Tuning a minibinder against a bacterial methyltransferase

Target, a bacterial methylated-DNA--protein-cysteine methyltransferase: MKSLYTVMPSPLGAVTIQANDQGLLGIWFETCTTKPDDLGERDDQHAVLSQTVTQLEEYFSGLRNEFDLPLAATGTDFQTQVWHALTTIPYGETWSYQDLANAIGNPKAVRAVGLANGKNPISIVVPCHRVIGKSGKLTGYAGGVERKQRLLALEKGSPL

Starting binder, 88 residues: DDDDDDDELELLEILLEEAIEILEYQISVLKRYKKKLKNSKNFTKSQRKRYERLIDETEKNYKKYRKKYRKNRRRRRRHRKKKKKKKQ

Structure prediction before any mutation:
Amino acid sequence: MKSLYTVMPSPLGAVTIQANDQGLLGIWFETCTTKPDDLGERDDQHAVLSQTVTQLEEYFSGLRNEFDLPLAATGTDFQTQVWHALTTIPYGETWSYQDLANAIGNPKAVRAVGLANGKNPISIVVPCHRVIGKSGKLTGYAGGVERKQRLLALEKGSPL
Amino acid sequence: DDDDDDDELELLEILLEEAIEILEYQISVLKRYKKKLKNSKNFTKSQRKRYERLIDETEKNYKKYRKKYRKNRRRRRRHRKKKKKKKQ
């Protein structure tokens, strides 16, 4: 399938969005490690890409809490199960990795859900930022951890 | 340590700048959307009140964080002067 992409500005930095004819493949900030080297052709007018830009703009501006977008990211059956469970975490709430393991019916798989959470290709729309560790080790890290904190702060209505 | 205090004040400045950027973005987008709806003649009384409330809340937060930013900048300047006096 032919992939298409666009790039949009955000208050957290530039965001790259990729889709195909089945739906959204990825949303990445510039520093994200899951961003593929080959994005396909740029097409700012593609329907799924355009809808995603609008909904993300609404999300960042406080007008949208939930997304209505077709998702087409592929992974293992386990990864897909985890990513689906992530979409059920309500805006402004957080889960532990244990909560995520429980939600997929595999309470012993805490480490494995953590790895699958980290491989999420669709930032924000699949809300991996809403899963936090017990220790709080993710706070204070530069880069990706800092962005996770900023997304959580935005959802609580206090950017700090 | 004086160096640890410098790092804390610098980190706070960065966080305040980032918060201010988010708030500026939000104000800009909300005002643009309100204008678009007003021009489309689909602008209901309920929608107008929602956008006005969001803009007002966001502008209040913006002023609050701007004030915090200015206070932190003054605190950094005083701290730097204190360090220079200790070296002399």

The target site combines a helical stretch around Glu57, Glu58, Phe60 and Ser61 with loop residues Pro11, Leu63, Pro159 and Leu160, plus helical Arg150 and Leu154. The binder lays its first helix across this surface, and its second helix reaches Leu63 and Pro159. All structures and binding outcomes here are computed, not measured.

The first variant makes E18Q, Y33F and L37R in the first helix and is predicted to strengthen binding. Binder Gln18 gives up a salt bridge with target Arg150, but replaces a like-charge encounter with Glu146 with a hydrogen bond. Phe33 loses the tyrosine's hydrogen bond to Glu57 while extending its contact to Thr54. Arg37 makes no lasting contact. Relieving the repulsion may help, though no substitution is isolated. This becomes the best design so far.

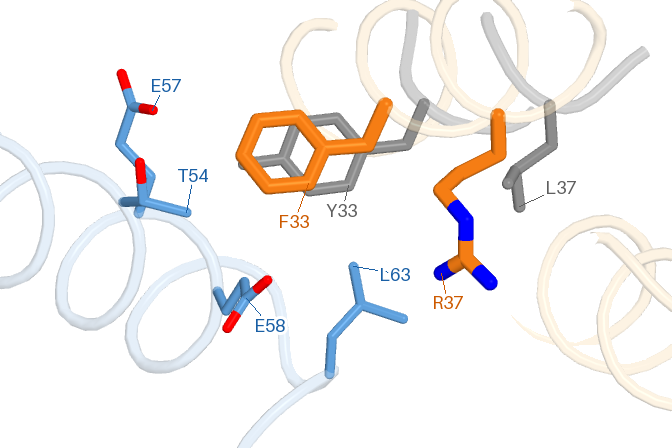
Y33F and L37R near target Thr54, Glu57, Glu58 and Leu63, with old side chains gray, new ones orange and target residues blue. Here and below, any dashes link polar atoms that lie close in one sampled model; the text follows the consensus of the predictions, so the two can differ.

Adding I22F and Y65S is predicted to weaken binding greatly, and the variant has no reliable placement. Binder Ile22 lay against target Pro11, and Tyr65, in the second helix, covered Pro159 and Leu160. A rigid phenyl ring may fit poorly at 22, and serine offers little to cover nonpolar residues.

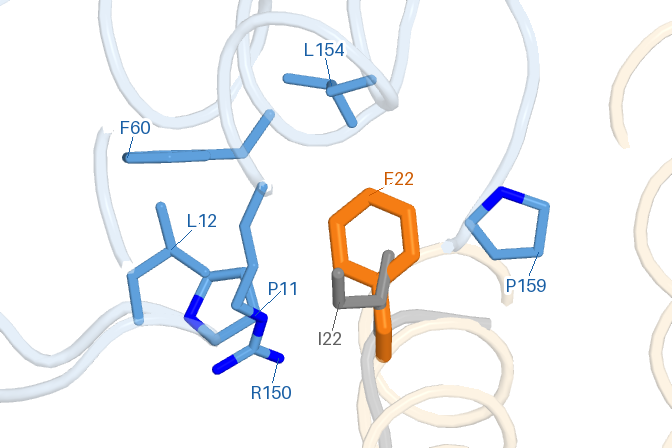
I22F laid onto the earlier pose, near target Pro11, Leu154 and Pro159.

With I14W and I22M, binding is predicted to strengthen. Binder Met22 keeps target Pro11 and also reaches Leu154 and Pro159, plausibly because its flexible, unbranched chain can follow this nonpolar patch. Trp14 has no regular partner, though its share cannot be separated. Nearby, Gln18 shifts its hydrogen bond from Glu146 to Arg150. Both substitutions are carried forward.

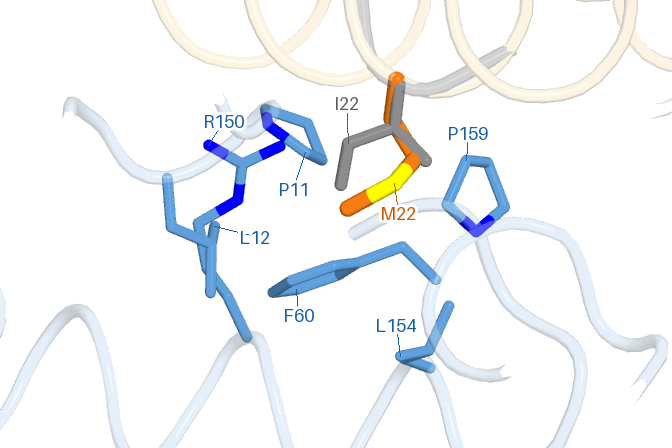
I22M among target Pro11, Leu154 and Pro159.

The combination L30M, R50Y and Y51A is predicted to weaken binding sharply. Binder Met30 keeps target Leu63 but loses Ser61. In the second helix, Tyr50 drops the arginine's hydrogen bond to the Leu63 backbone, and Ala51 only grazes a leucine that tyrosine had rested against. Uncovering Leu63 is a likely cost.

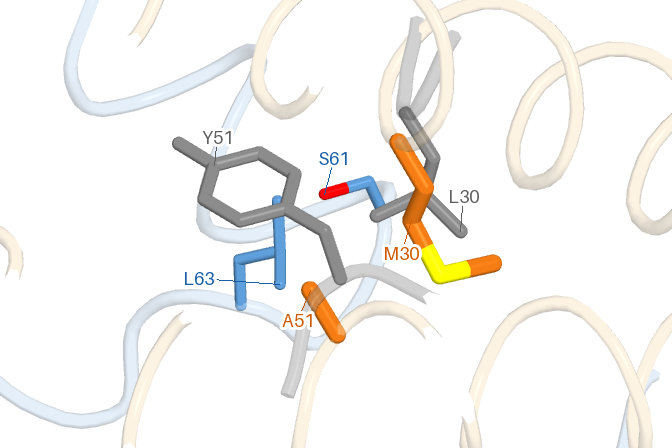
L30M and Y51A beside target Ser61 and Leu63.

L15M, V29S and R32H bring a large predicted weakening. Binder Met15 meets target Leu160 just as leucine did. However, the small, polar Ser29 loses valine's contact with Glu57 and scarcely reaches Ser61, while His32, shorter and mostly uncharged, loses the salt bridge to Glu57. The losses around that glutamate seem the better explanation.

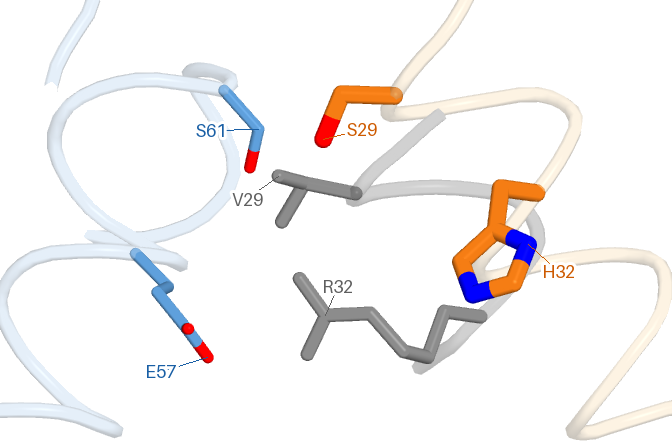
V29S and R32H facing target Glu57 and Ser61.

Pairing Y25W with R50Q is predicted to weaken binding. Binder Trp25 keeps target Pro11 and Phe60 and adds Pro9 and Ser10, but Gln50 lets go of Leu63. The wider ring apparently fails to make up for losing arginine's backbone hydrogen bond, or carries a cost of its own.

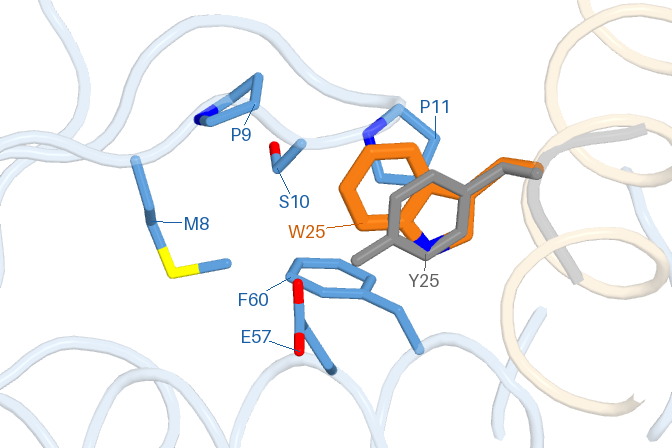
Y25W beside target Pro9, Ser10, Pro11 and Phe60.

For Y25L, L30V and F33Y, predicted binding is far weaker, with no dependable docked structure. Tyr33 was accommodated in the starting binder, so suspicion falls more on the others. Leu25 removes the ring that lay against target Pro11 and Phe60, and Val30 shortens the side chain that spanned Ser61 and Leu63.

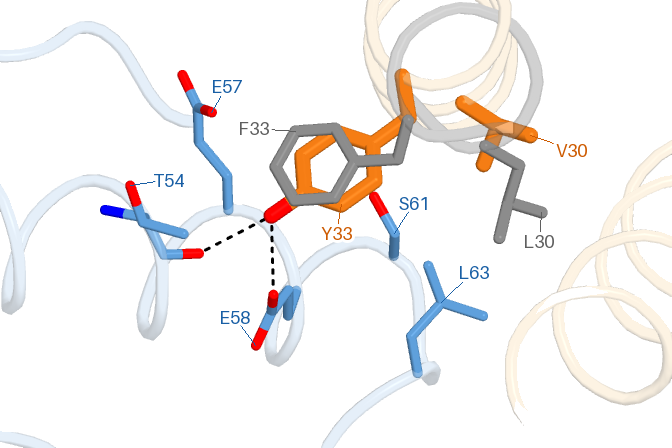
F33Y and L30V near target Glu57, Glu58, Ser61 and Leu63.

The variant with Q18W, M22L and Q26T is predicted to leave binding about the same. Binder Trp18 lies against target Pro11, Leu12 and Arg150 and hydrogen bonds to the Arg150 backbone, while Trp14 picks up Glu146, Gln149 and Arg150. Meanwhile Leu22 loses Pro159, Thr26 loses the hydrogen bond to the Phe60 backbone, and Val29 and Leu30 slip off Ser61. Gains and losses may cancel, and the best design so far stays.

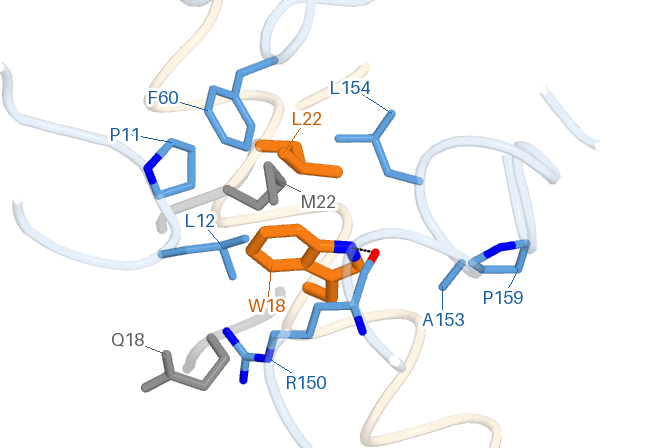
M22L and Q18W near target Pro11, Leu12, Arg150, Leu154 and Pro159.

Combining L23G, R32E and F33W is predicted to weaken binding severely, leaving the binder's position uncertain. Gly23 removes the side chain that touched target Pro159 and may loosen the helix. Glu32 puts a negative charge where arginine paired with Glu57, and Trp33 may crowd the helical surface that phenylalanine covered.

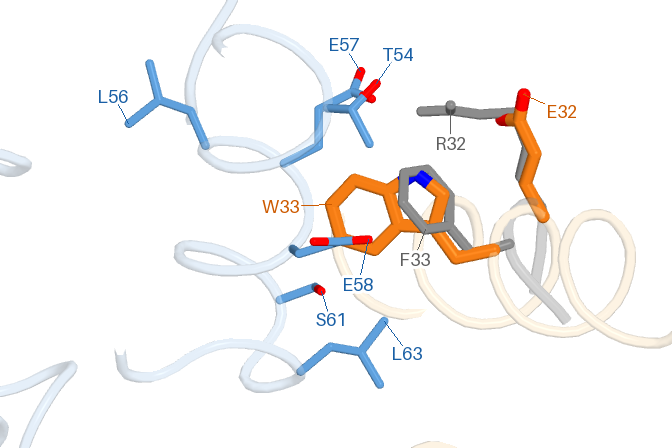
F33W and R32E laid onto the earlier pose, near target Glu57, Glu58 and Leu63.

Next, L15A, Y51L and Y65W are predicted to strengthen binding. Binder Ala15 still touches target Leu160, and Leu51 keeps Leu63, so neither contact needs the larger residue. Trp65 covers both Pro159 and Leu160, where the tyrosine had come to touch only the proline. Arg37 now forms a salt bridge with Glu58, although Gln18 loses a hydrogen bond to Arg150. The broader ring and new charge pair are both plausible contributors. This is the new best design so far.

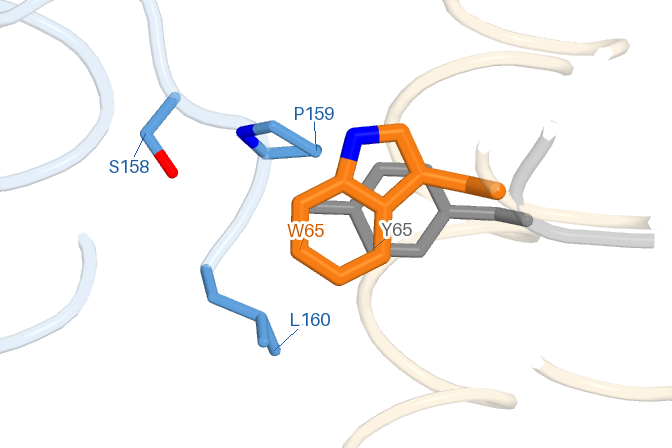
Y65W against target Ser158, Pro159 and Leu160.

M22L, V29A and R50Y together are predicted to weaken binding greatly. Binder Leu22 again misses target Pro159, Ala29 retains just a glancing contact with Ser61, and Tyr50 touches Leu63 without bonding to its backbone. The salt bridge from Arg32 to Glu57 also disappears. Leu22 appeared earlier in a neutral variant, which points more toward positions 29 and 50.

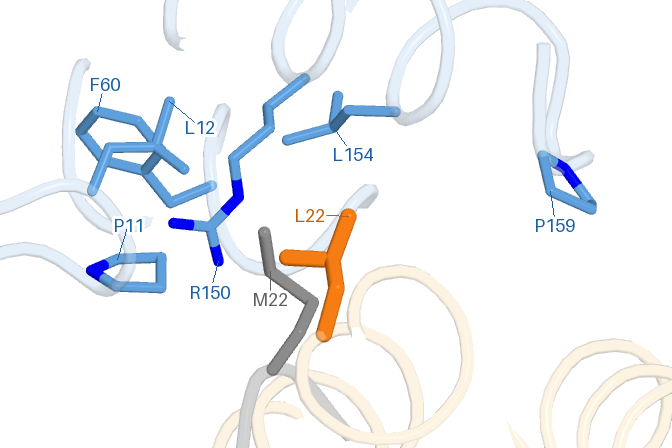
M22L near target Pro11, Leu154 and Pro159.

Binding is predicted to be much weaker with A15S, Y25K and L54Q, and no trustworthy arrangement emerges. Each substitution makes a largely nonpolar contact more polar: binder position 15 faced target Leu160, 25 faced Pro11 and Phe60, and 54, in the second helix, faced Gly62 and Leu63. Burying polar groups there is probably costly.

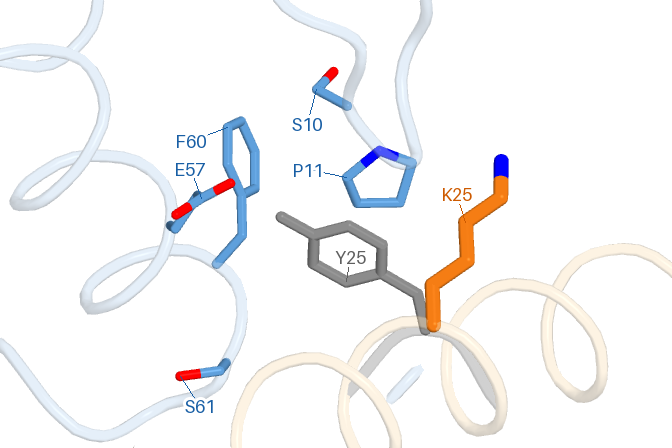
Y25K laid onto the earlier pose, near target Pro11 and Phe60.

Q26D with R32E is predicted to weaken binding drastically, and the complex cannot be modelled reliably. Aspartate lacks the amide with which binder Gln26 could donate a hydrogen bond to the target's Phe60 backbone, and Glu32 would face Glu57. This acidic stretch likely repels the added negative charges.

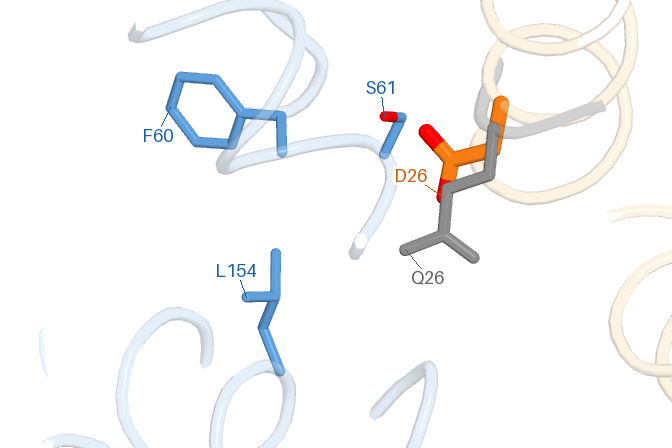
Q26D laid onto the earlier pose, near target Phe60, Ser61 and Leu154.

Introducing M22Y, L51I and W65I gives a large predicted weakening. The binder shifts, with its Tyr22 touching target Ser10 and Pro11 but leaving Leu154 and Pro159. Ile51 keeps Leu63, while Ile65 loses the target entirely. Ala19 and Leu23 also leave Pro159, so release of the target's terminal loop seems to outweigh Tyr25's new contacts with Pro9 and Glu57.

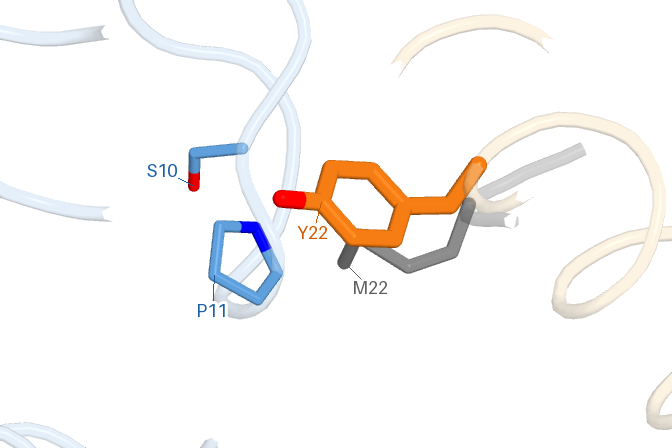
M22Y near target Ser10 and Pro11, with the old binder laid onto the new pose.

A19E, Y25F and Q26T are predicted to weaken binding heavily, with no well-defined docking. Binder Glu19 brings bulk and charge where alanine sat against target Pro159 and Leu160. That seems the likeliest cause, since Phe25 keeps an aromatic ring and Thr26 appeared in a neutral variant, but they remain untested alone.

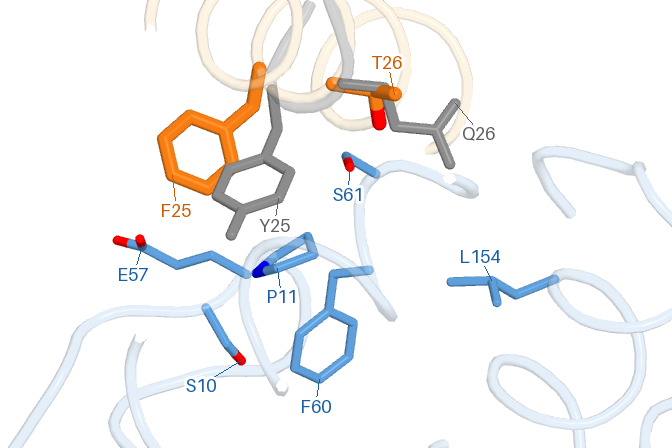
Y25F and Q26T laid onto the earlier pose, near target Pro11, Phe60 and Ser61.

With L16Y in the first helix and D56K in the second, predicted binding is essentially unchanged. Neither binder position holds a persistent target contact before or after, which probably explains why even a charge reversal matters so little. Neither substitution is kept.

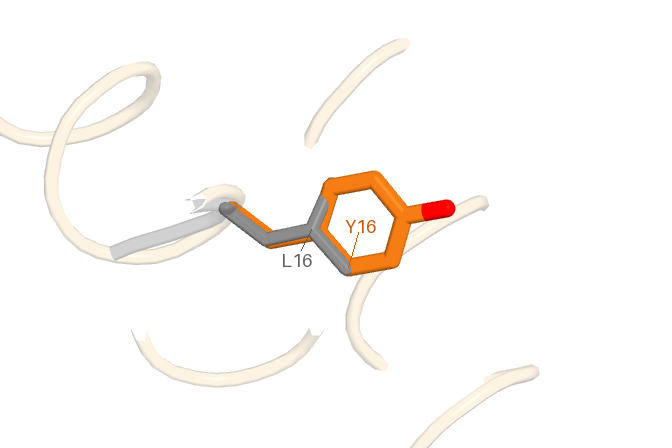
L16Y, with no target residue close enough to be drawn.

The best design overall carries I14W, L15A, E18Q, I22M, Y33F, L37R, Y51L and Y65W. It is predicted to bind far more strongly than the start, with a confidently modelled interface.

Final binder: DDDDDDDELELLEWALEQAIEMLEYQISVLKRFKKKRKNSKNFTKSQRKRLERLIDETEKNYKKWRKKYRKNRRRRRRHRKKKKKKKQ

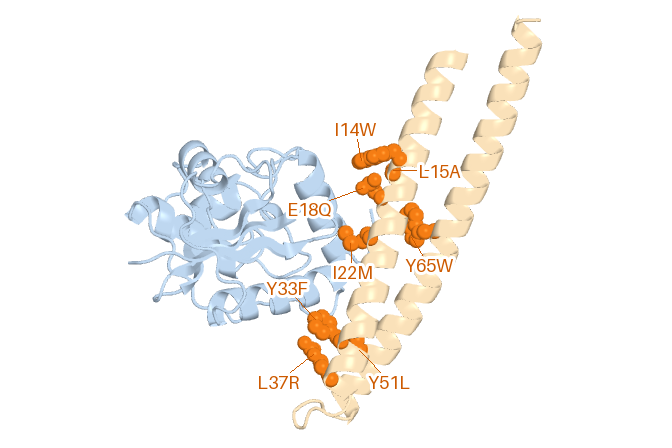
The final complex, with the target pale blue, the binder pale orange and side chains that differ from the start as orange spheres.

Substitutions were tested in groups, so individual preferences are inferences. Around target Pro11, Leu154, Pro159 and Leu160, the predictions favor nonpolar coverage from the binder: alanine at 19, flexible methionine at 22, leucine at 23 and a large aromatic at 25 and 65. Along the target's acidic helix, they favor Val29, Leu30 and Phe33 for surface contact, with Arg32 and Arg37 pairing with Glu57 and Glu58. Target Leu63 suits leucines at binder positions 51 and 54, plus Arg50 bonding to its backbone. Neutral glutamines serve at 18, near target Arg150, and at 26, beside the Phe60 backbone.

The predictions argue against acidic residues at binder positions 19, 26 and 32, aromatic rings at 22, shrinking 29 or 65, replacing Arg50, and putting polar side chains on the nonpolar patches.